# Fitting a minibinder to an RNA-processing protein from Methanosarcinales

A tyrosine on a surface helix is the landmark of this site. Its aromatic ring lies among histidines, a methionine and several charged side chains on the target, an RNA-processing protein from Methanosarcinales. Every structure and effect described here is computed, and none is measured.

Target sequence: MTQHIRAPNDRIGVIIGQKGNTKKIIEKKGQCKLKIDSKTGMVQIHDAKDPLEELRTRDAIAAIARGFSPEKALRIMDEEELTLETINLSNIATNEKEIKRISSRIIGTNGRMREHIEKMTDCNISIYGKTISIIGKPKEKQTAHTSIQMLINGAPHGPVYSFLEKKYREMIEQELLHPRKE

Starting binder: DYENITVEELEEAYENGVEEIDEEELEEFEDMIFTLFDRYIGKDKELFDRALAVWNDLERRYMQ

Predicted starting complex, target first:
Amino acid sequence: MTQHIRAPNDRIGVIIGQKGNTKKIIEKKGQCKLKIDSKTGMVQIHDAKDPLEELRTRDAIAAIARGFSPEKALRIMDEEELTLETINLSNIATNEKEIKRISSRIIGTNGRMREHIEKMTDCNISIYGKTISIIGKPKEKQTAHTSIQMLINGAPHGPVYSFLEKKYREMIEQELLHPRKE
Amino acid sequence: DYENITVEELEEAYENGVEEIDEEELEEFEDMIFTLFDRYIGKDKELFDRALAVWNDLERRYMQ
């Protein structure tokens, strides 16, 4: 079965990269071949040898399509448990002014809110068009998602900072009780 | 650059300036507060909460 991803026209070039370099890296890591139709924005994954790597490849391509740099998107293929989650603001907001307002709240002044969420959860967040996308491990991604939902619902930034501190402290306490090997 | 600022110094500076903070001063307070957040988050909840209290008041008065 062939996986398909639709990418915006201005993201197709990012997926391919200079001299096709990004495409070649994705194909090597995913052990597959990409067929890219630059007119339609359709990206197809062919000849995948491993279904798990095919799903990670799909997620990496989708991440680039939703505004992540290749460096950040390729983490999905390189690091265990990283997955992509996308929040579609079109399901929440009724017009582009409201989408821009919500996006601005999530970014924060000088990007401080987004940077803080990313720092405290070890996630990457992309705000692109009408979507907010998160790359992260399941528990950390859920924390980032909850922070973003609070902002969508109109919470002031202070409560979000408080929530992030609580979750970060819980993470440190859990690591002290159940340290990872290595 | 606020590497050595204390929570007490933040609180005193904010109390002295709270009634008329312009955009440049607002950014200075943000820098102070985020320096203290970085220092105390996950390490000293009481000091984090004190810096957060200044943020909450600043946000209420100047950021709506």
């Amino acid at each position: 079965m062939t996986q398909h991803i639709r990418a915006p026209n201005d993201r197709i070039g990012v997926i391919i990269g200079q001299k096709g370099n990004t495409k070649k890296i994705i194909e090597k890591k995913g052990q597959c071949k990409l067929k890219i139709d630059s007119k339609t924005g359709m990206v197809q994954i062919h000849d995948a040898k491993d279904p798990l790597e095919e799903l990670r490849t799909r997620d990496a391509i989708a991440a680039i399509a939703r505004g992540f740099s290749p460096e950040k998107a390729l983490r999905i293929m390189d690091e265990e448990e990283l997955t992509l989650e996308t929040i579609n603001l079109s399901n929440i907001a009724t017009n582009e002014k409201e989408i821009k307002r919500i996006s601005s709240r999530i970014i924060g002044t000088n990007g401080r809110m987004r940077e803080h969420i990313e720092k405290m959860t070890d996630c990457n967040i992309s705000i692109y068009g009408k979507t907010i996308s998160i790359i992260g491990k399941p528990k950390e991604k859920q924390t980032a998602h909850t922070s973003i939902q609070m902002l969508i619902n109109g919470a002031p930034h202070g409560p979000v900072y408080s929530f992030l501190e609580k979750k970060y402290r819980e993470m440190i306490e859990q690591e002290l009780l159940h340290p990872r090997k290595e | 650059d606020y590497e050595n600022i204390t929570v007490e110094e933040l609180e005193e500076a904010y109390e002295n300036g709270v009634e008329e903070i312009d955009e440049e001063e607002l950014e200075e307070f943000e820098d102070m507060i985020f320096t203290l957040f970085d220092r105390y988050i996950g390490k000293d909840k009481e000091l984090f909460d004190r810096a957060l209290a200044v943020w909450n008041d600043l946000e209420r008065r100047y950021m709506q």

The binder has 64 residues, so all residues numbered above 100 belong to the target. Its second and third helices face the site, with Phe34, Phe37, Leu52 and Trp55 gathered around the target's Tyr161. Each variant is made from, and compared with, the best design so far, called the incumbent.

## 1. E27K

Binder Glu27, in the second helix, only brushes target Asn110. The E27K change is predicted to hurt binding severely. No reliable complex emerges, and the swap is dropped. Charge reversal may be responsible, but so faint a contact does not explain the loss.

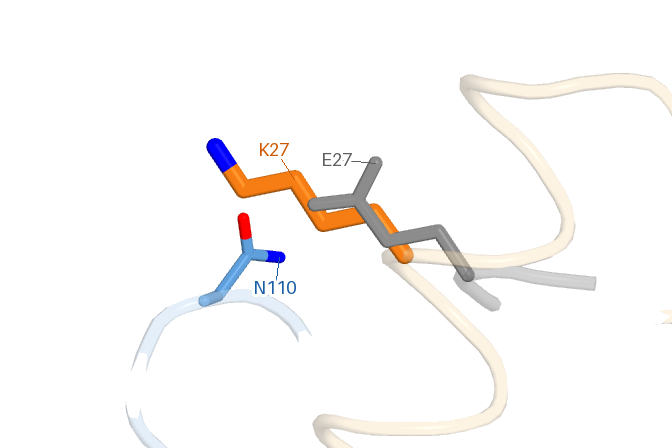
E27K beside Asn110, with the old side chain gray, the new one orange and the target blue. The close-ups each come from a single predicted structure, whose polar contacts are dashed; the discussion ignores those that don't recur across predictions.

## 2. G42Q/N56A

Gly42, in the loop between the facing helices, grazes target Glu165, Tyr168, Arg169 and Ile172; Asn56, in the third helix, grazes Gly158. Predicted binding, given G42Q/N56A, drops sharply. The binder's placement becomes uncertain. Glutamine may crowd the loop, although either swap could be responsible.

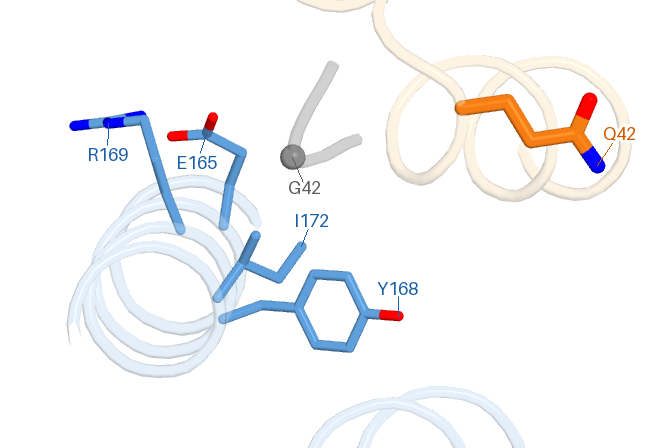
G42Q laid onto the incumbent's pose, near target Glu165, Tyr168, Arg169 and Ile172.

## 3. D31M/L52F

Second-helix Asp31 forms a salt bridge with target Arg112, while third-helix Leu52 rests against Gly158, Tyr161 and Ser162. The variant shows far poorer modelled binding, with no dependable pose. Methionine cannot keep the charge pair, and phenylalanine may be too bulky.

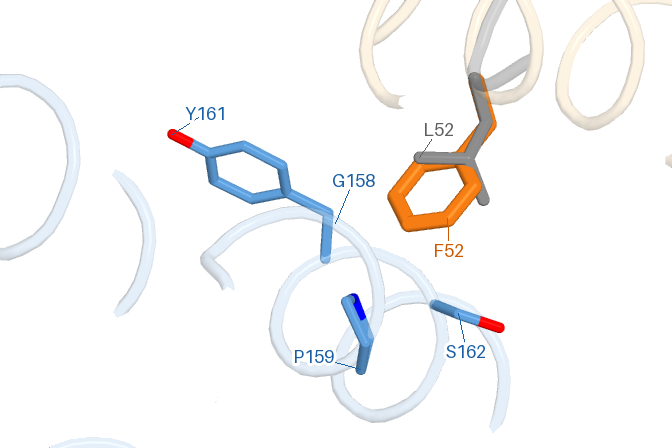
L52F superimposed on the incumbent's pose, with target Gly158, Pro159, Tyr161 and Ser162.

## 4. K45H

Lys45, in the third helix, lies against target Arg169 despite their shared positive charge. According to the prediction, K45H binds far worse than the incumbent, and its contacts cannot be assigned. Perhaps lysine's flexible reach matters more than relief from repulsion.

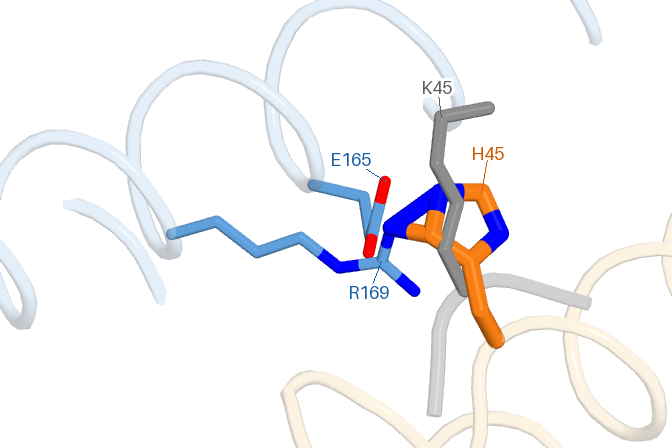
K45H near target Glu165 and Arg169.

## 5. E30M

Second-helix Glu30 makes glancing contact with target Thr109 and Arg112. Taken on its own, E30M appears to disfavor predicted binding strongly. The complex is poorly defined. Losing an acid near Arg112 may matter in this particular binder, though the contacts offer little explanation.

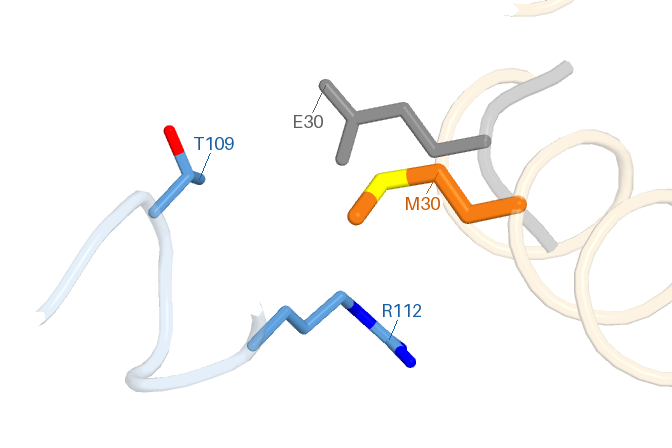
E30M near target Thr109 and Arg112.

## 6. F34G/I41M

Second-helix Phe34 leans on target Arg112 and Tyr161, and loop residue Ile41 on Met120 and Glu165. It would seem that F34G/I41M leaves predicted affinity higher, and both swaps are carried forward.

Gly34 only skims Arg112 and His116, while Met41 keeps isoleucine's partners and adds Tyr161. Elsewhere, Phe48 reaches Tyr161, Glu30 meets Thr109, Asp38 hydrogen-bonds to His116, and the charges of Lys45 and Arg169 are no longer close. Removing a ring while adding a flexible chain may let the binder settle better, but neither swap can be credited alone.

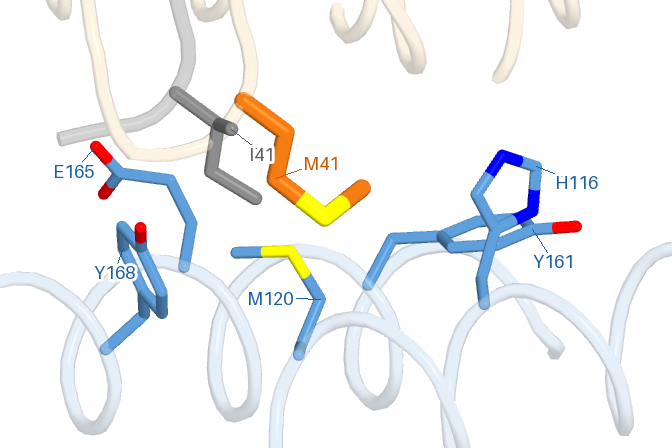
I41M among target His116, Met120, Tyr161, Glu165 and Tyr168.

## 7. F37S/L52T

Second-helix Phe37 contacts target His116 and Tyr161, and Leu52 covers Gly158 and Ser162. The F37S/L52T change greatly hurts computed binding. No clear pose remains, plausibly because small polar side chains cannot replace the nonpolar surface removed.

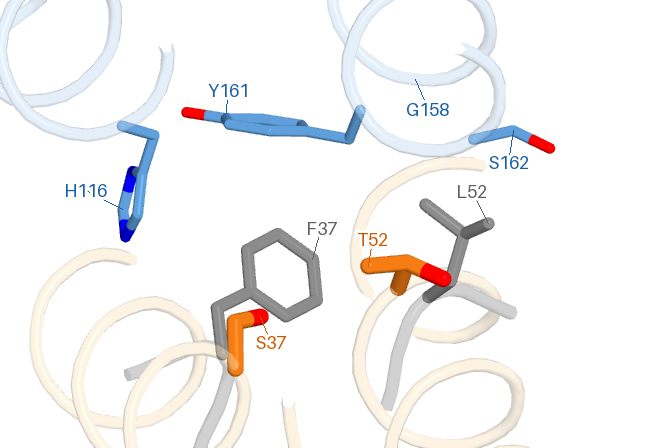
F37S/L52T laid onto the incumbent's pose, with target His116, Gly158, Tyr161 and Ser162.

## 8. W55L

Third-helix Trp55 sits against target His157 and Tyr161. Given W55L, predicted binding rises, and this variant becomes the incumbent.

Leu55 retains Tyr161 and meets Gly158. Asp31 exchanges its Arg112 salt bridge for a hydrogen bond to Asn110, the Gly34 backbone hydrogen-bonds to Arg112, and Glu30 stops pressing on Thr109. Glycine leaves the target's backbone exposed, and leucine probably fits this shallow patch better than a broad indole does.

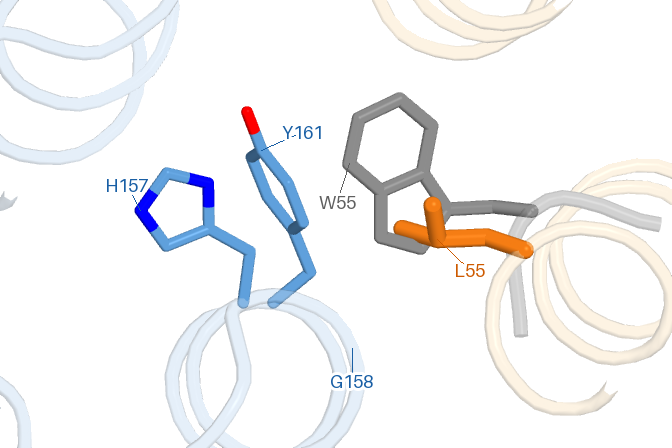
W55L with target His157, Gly158 and Tyr161.

## 9. G42A

Loop Gly42 now lightly touches target Met120, Glu165 and Tyr168. The G42A variant shows much poorer predicted binding and cannot be placed reliably. Since only a methyl group is added, the loop likely needs either glycine's small size or its unusual backbone freedom.

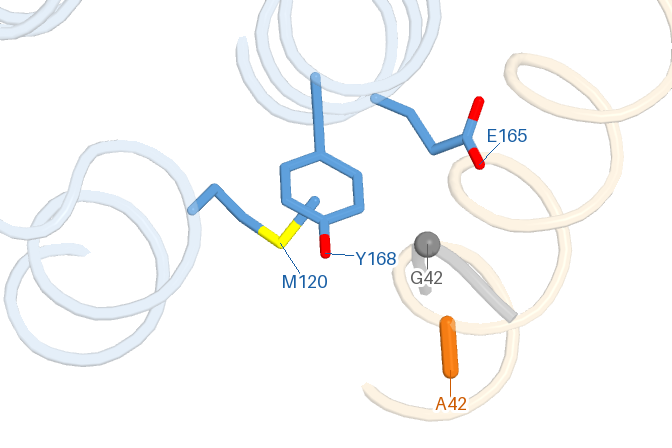
G42A overlaid on the incumbent's pose, near target Met120, Glu165 and Tyr168.

## 10. G42A/F48V/E59A

The same loop swap comes with two in the third helix. Phe48 lies on target Tyr161 and Glu165; Glu59 touches His157 and hydrogen-bonds to the backbone of His157 and Gly158. The prediction has this variant binding far worse than the incumbent, with no trustworthy pose. G42A alone is similarly costly, so little follows about its companions.

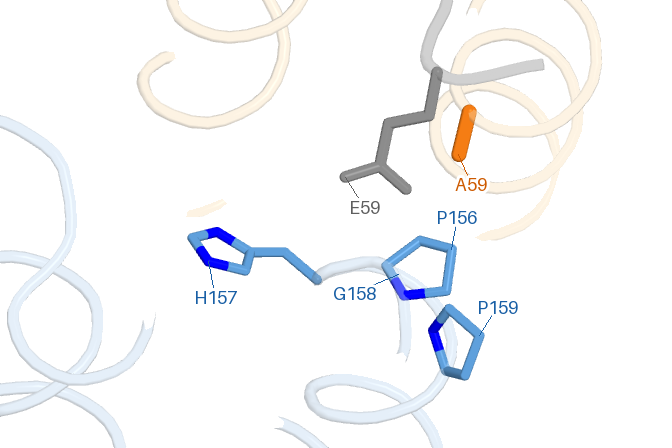
E59A beside target Pro156, His157, Gly158 and Pro159.

## 11. F37Y/E59R

Phe37 nestles against target His116 and Tyr161, while Glu59 holds the backbone of His157 and Gly158. F37Y/E59R seems to leave computed affinity much lower, and the pose is unresolved. Those backbone groups begin a target helix, where free amide hydrogens should suit a carboxylate better than arginine. The added hydroxyl at position 37 may also interfere.

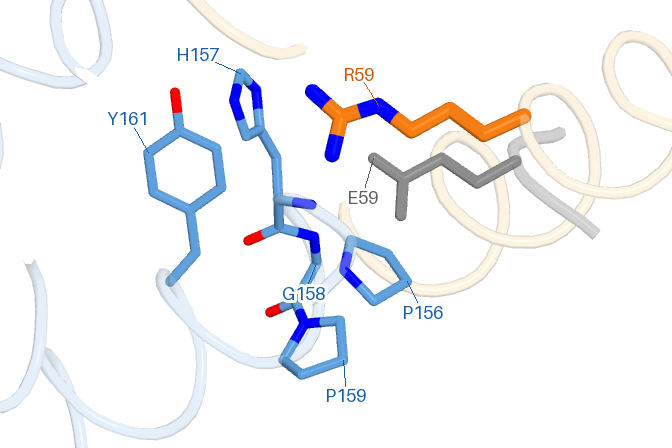
E59R laid onto the incumbent's pose, with target Pro156, His157, Gly158, Pro159 and Tyr161.

## 12. D31L/K45R/E59K

Asp31 hydrogen-bonds to target Asn110, Lys45 rests on Arg169, and Glu59 caps the helix beginning at His157. The triple change hurts modelled binding badly, leaving no credible arrangement. It removes two hydrogen-bonding acids and makes the binder more positive near target arginines; either effect could contribute.

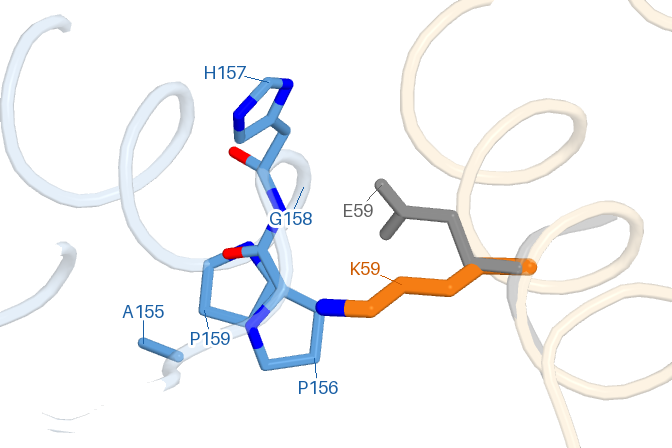
E59K superimposed on the incumbent's pose, beside target Ala155 through Pro159.

## 13. L26Y/T35A/M63L

Second-helix Leu26 and third-helix Met63 have no lasting target contact, and second-helix Thr35 merely grazes Arg112. With these swaps, expected binding rises, and all three are kept.

Tyr26 and Leu63 likewise find no steady partner, and Ala35 still grazes Arg112. Asp31 regains its salt bridge to that arginine, while Gly34 loses its bond to it and Met41 stops resting on Glu165. Alanine may steady the helix, but the contacts do not clearly explain the gain.

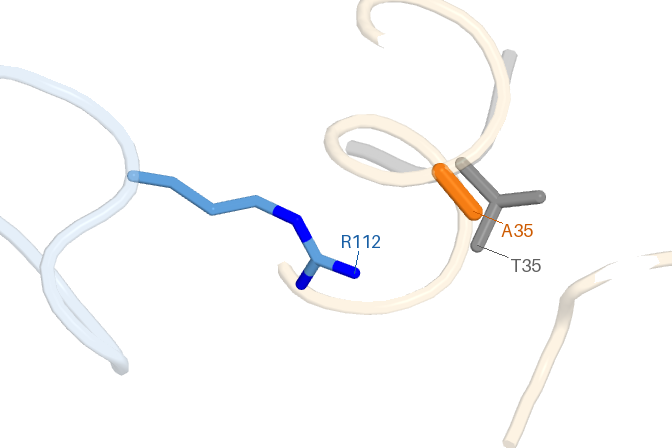
T35A beside target Arg112.

## 14. F48N/E59Q

Phe48 covers target Tyr161 and Glu165; Glu59 touches Pro156 and His157 while capping the helix. The variant shows far poorer computed binding, without a settled pose. Asparagine gives up aromatic surface and glutamine gives up charge, and either loss could loosen the third helix from the target.

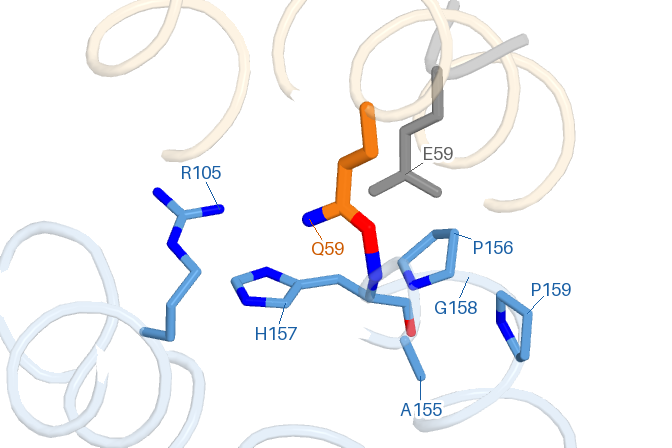
E59Q with target Arg105 and Ala155 through Pro159.

## 15. F37L/M41L/E59D

Phe37 and Met41 both contact target His116 and Tyr161, Met41 also meets Met120, and Glu59 supplies the cap. According to the prediction, this variant binds much worse than the incumbent, and its contacts are uncertain. Each swap preserves general chemistry but shortens reach, suggesting that shape matters at one or more of these positions.

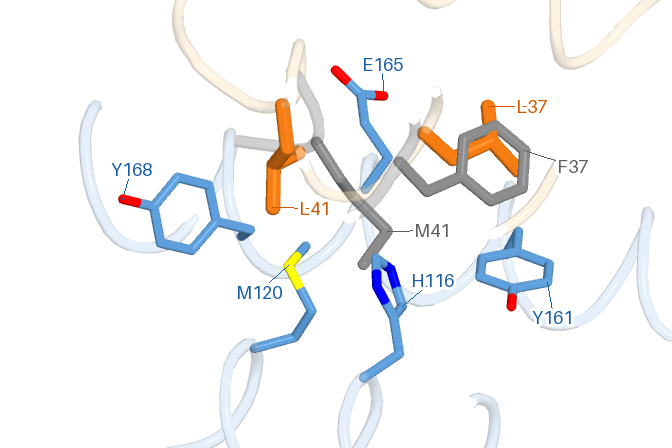
M41L and F37L among target His116, Met120, Tyr161, Glu165 and Tyr168.

## 16. K45D/F48Y/L55E

Lys45 now only brushes target Glu165 and Arg169. Phe48 lies against Tyr161 and Glu165, and Leu55 against Gly158 and Tyr161. Taken together, the swaps appear to disfavor predicted binding heavily. No convincing complex forms. Possible causes include an acid near Glu165, a crowded hydroxyl and a charge buried against Tyr161.

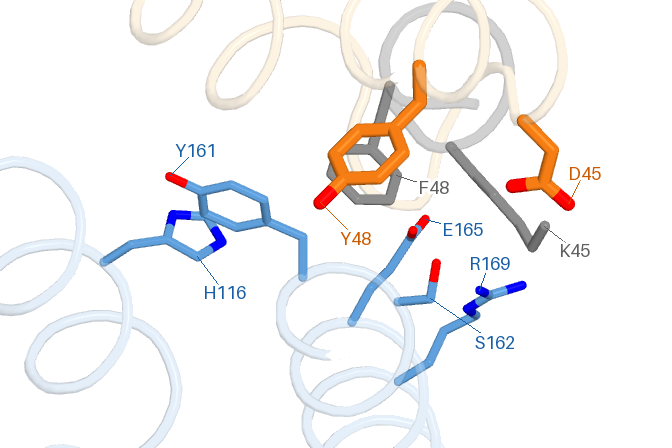
F48Y and K45D with target His116, Tyr161, Ser162, Glu165 and Arg169.

## 17. E30M/Y40L

Glu30 now hydrogen-bonds to target Thr109, while Tyr40, also in the second helix, has no consistent target contact. It would seem that E30M/Y40L leaves modelled affinity higher, and both swaps are retained.

Met30 lies against His157, Leu40 makes no steady contact, and Phe37 withdraws from His116. E30M alone was strongly disfavored in the starting binder. The intervening swaps may have brought His157 within methionine's reach, or Y40L may supply the benefit.

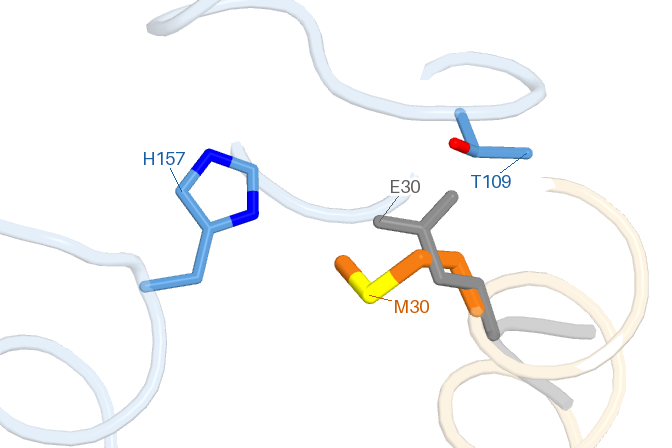
E30M with target Thr109 and His157.

## What the target favors

The best design overall is L26Y/E30M/F34G/T35A/Y40L/I41M/W55L/M63L. It is predicted to bind far better than the starting binder, through a confidently modelled interface.

Final binder: DYENITVEELEEAYENGVEEIDEEEYEEFMDMIGALFDRLMGKDKELFDRALAVLNDLERRYLQ

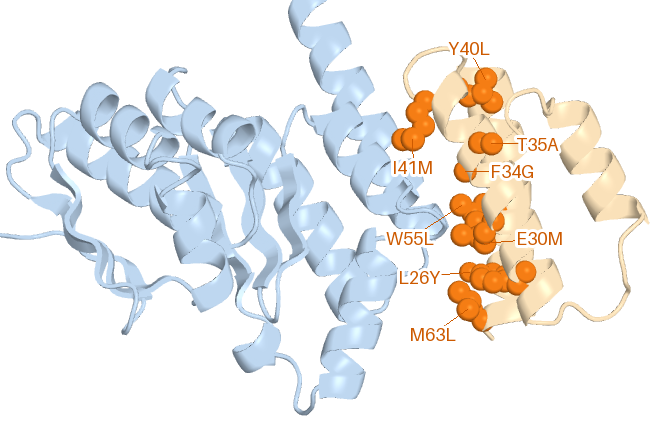
The final complex, with the target pale blue, the binder pale orange and side chains that differ from the start as orange spheres.

The predictions favor a fitted nonpolar collar around target Tyr161, made of aromatic Phe37 and Phe48, flexible Met41 and compact Leu55. Leu52 extends it over Gly158 and Ser162, and Met30, in this final setting, over His157. More bulk is not necessarily useful: leucine outperforms tryptophan at position 55, and the best design has glycine at 34.

Acids secure the edges. Binder Glu59 caps the target helix at His157 and Gly158, Asp31 and Asp38 pair with Arg112 and hydrogen-bond to Asn110 and His116 respectively, and Glu27 hydrogen-bonds to Thr109. Every variant replacing Glu59 fares far worse, though each also carries other swaps.

Single swaps give the clearest warnings, against lysine at 27, histidine at 45 and even a methyl group at Gly42, whose backbone hydrogen-bonds to Glu165 in the final model. With less certainty, the predictions also favor keeping polar side chains out of the collar and positive charge away from the helix cap.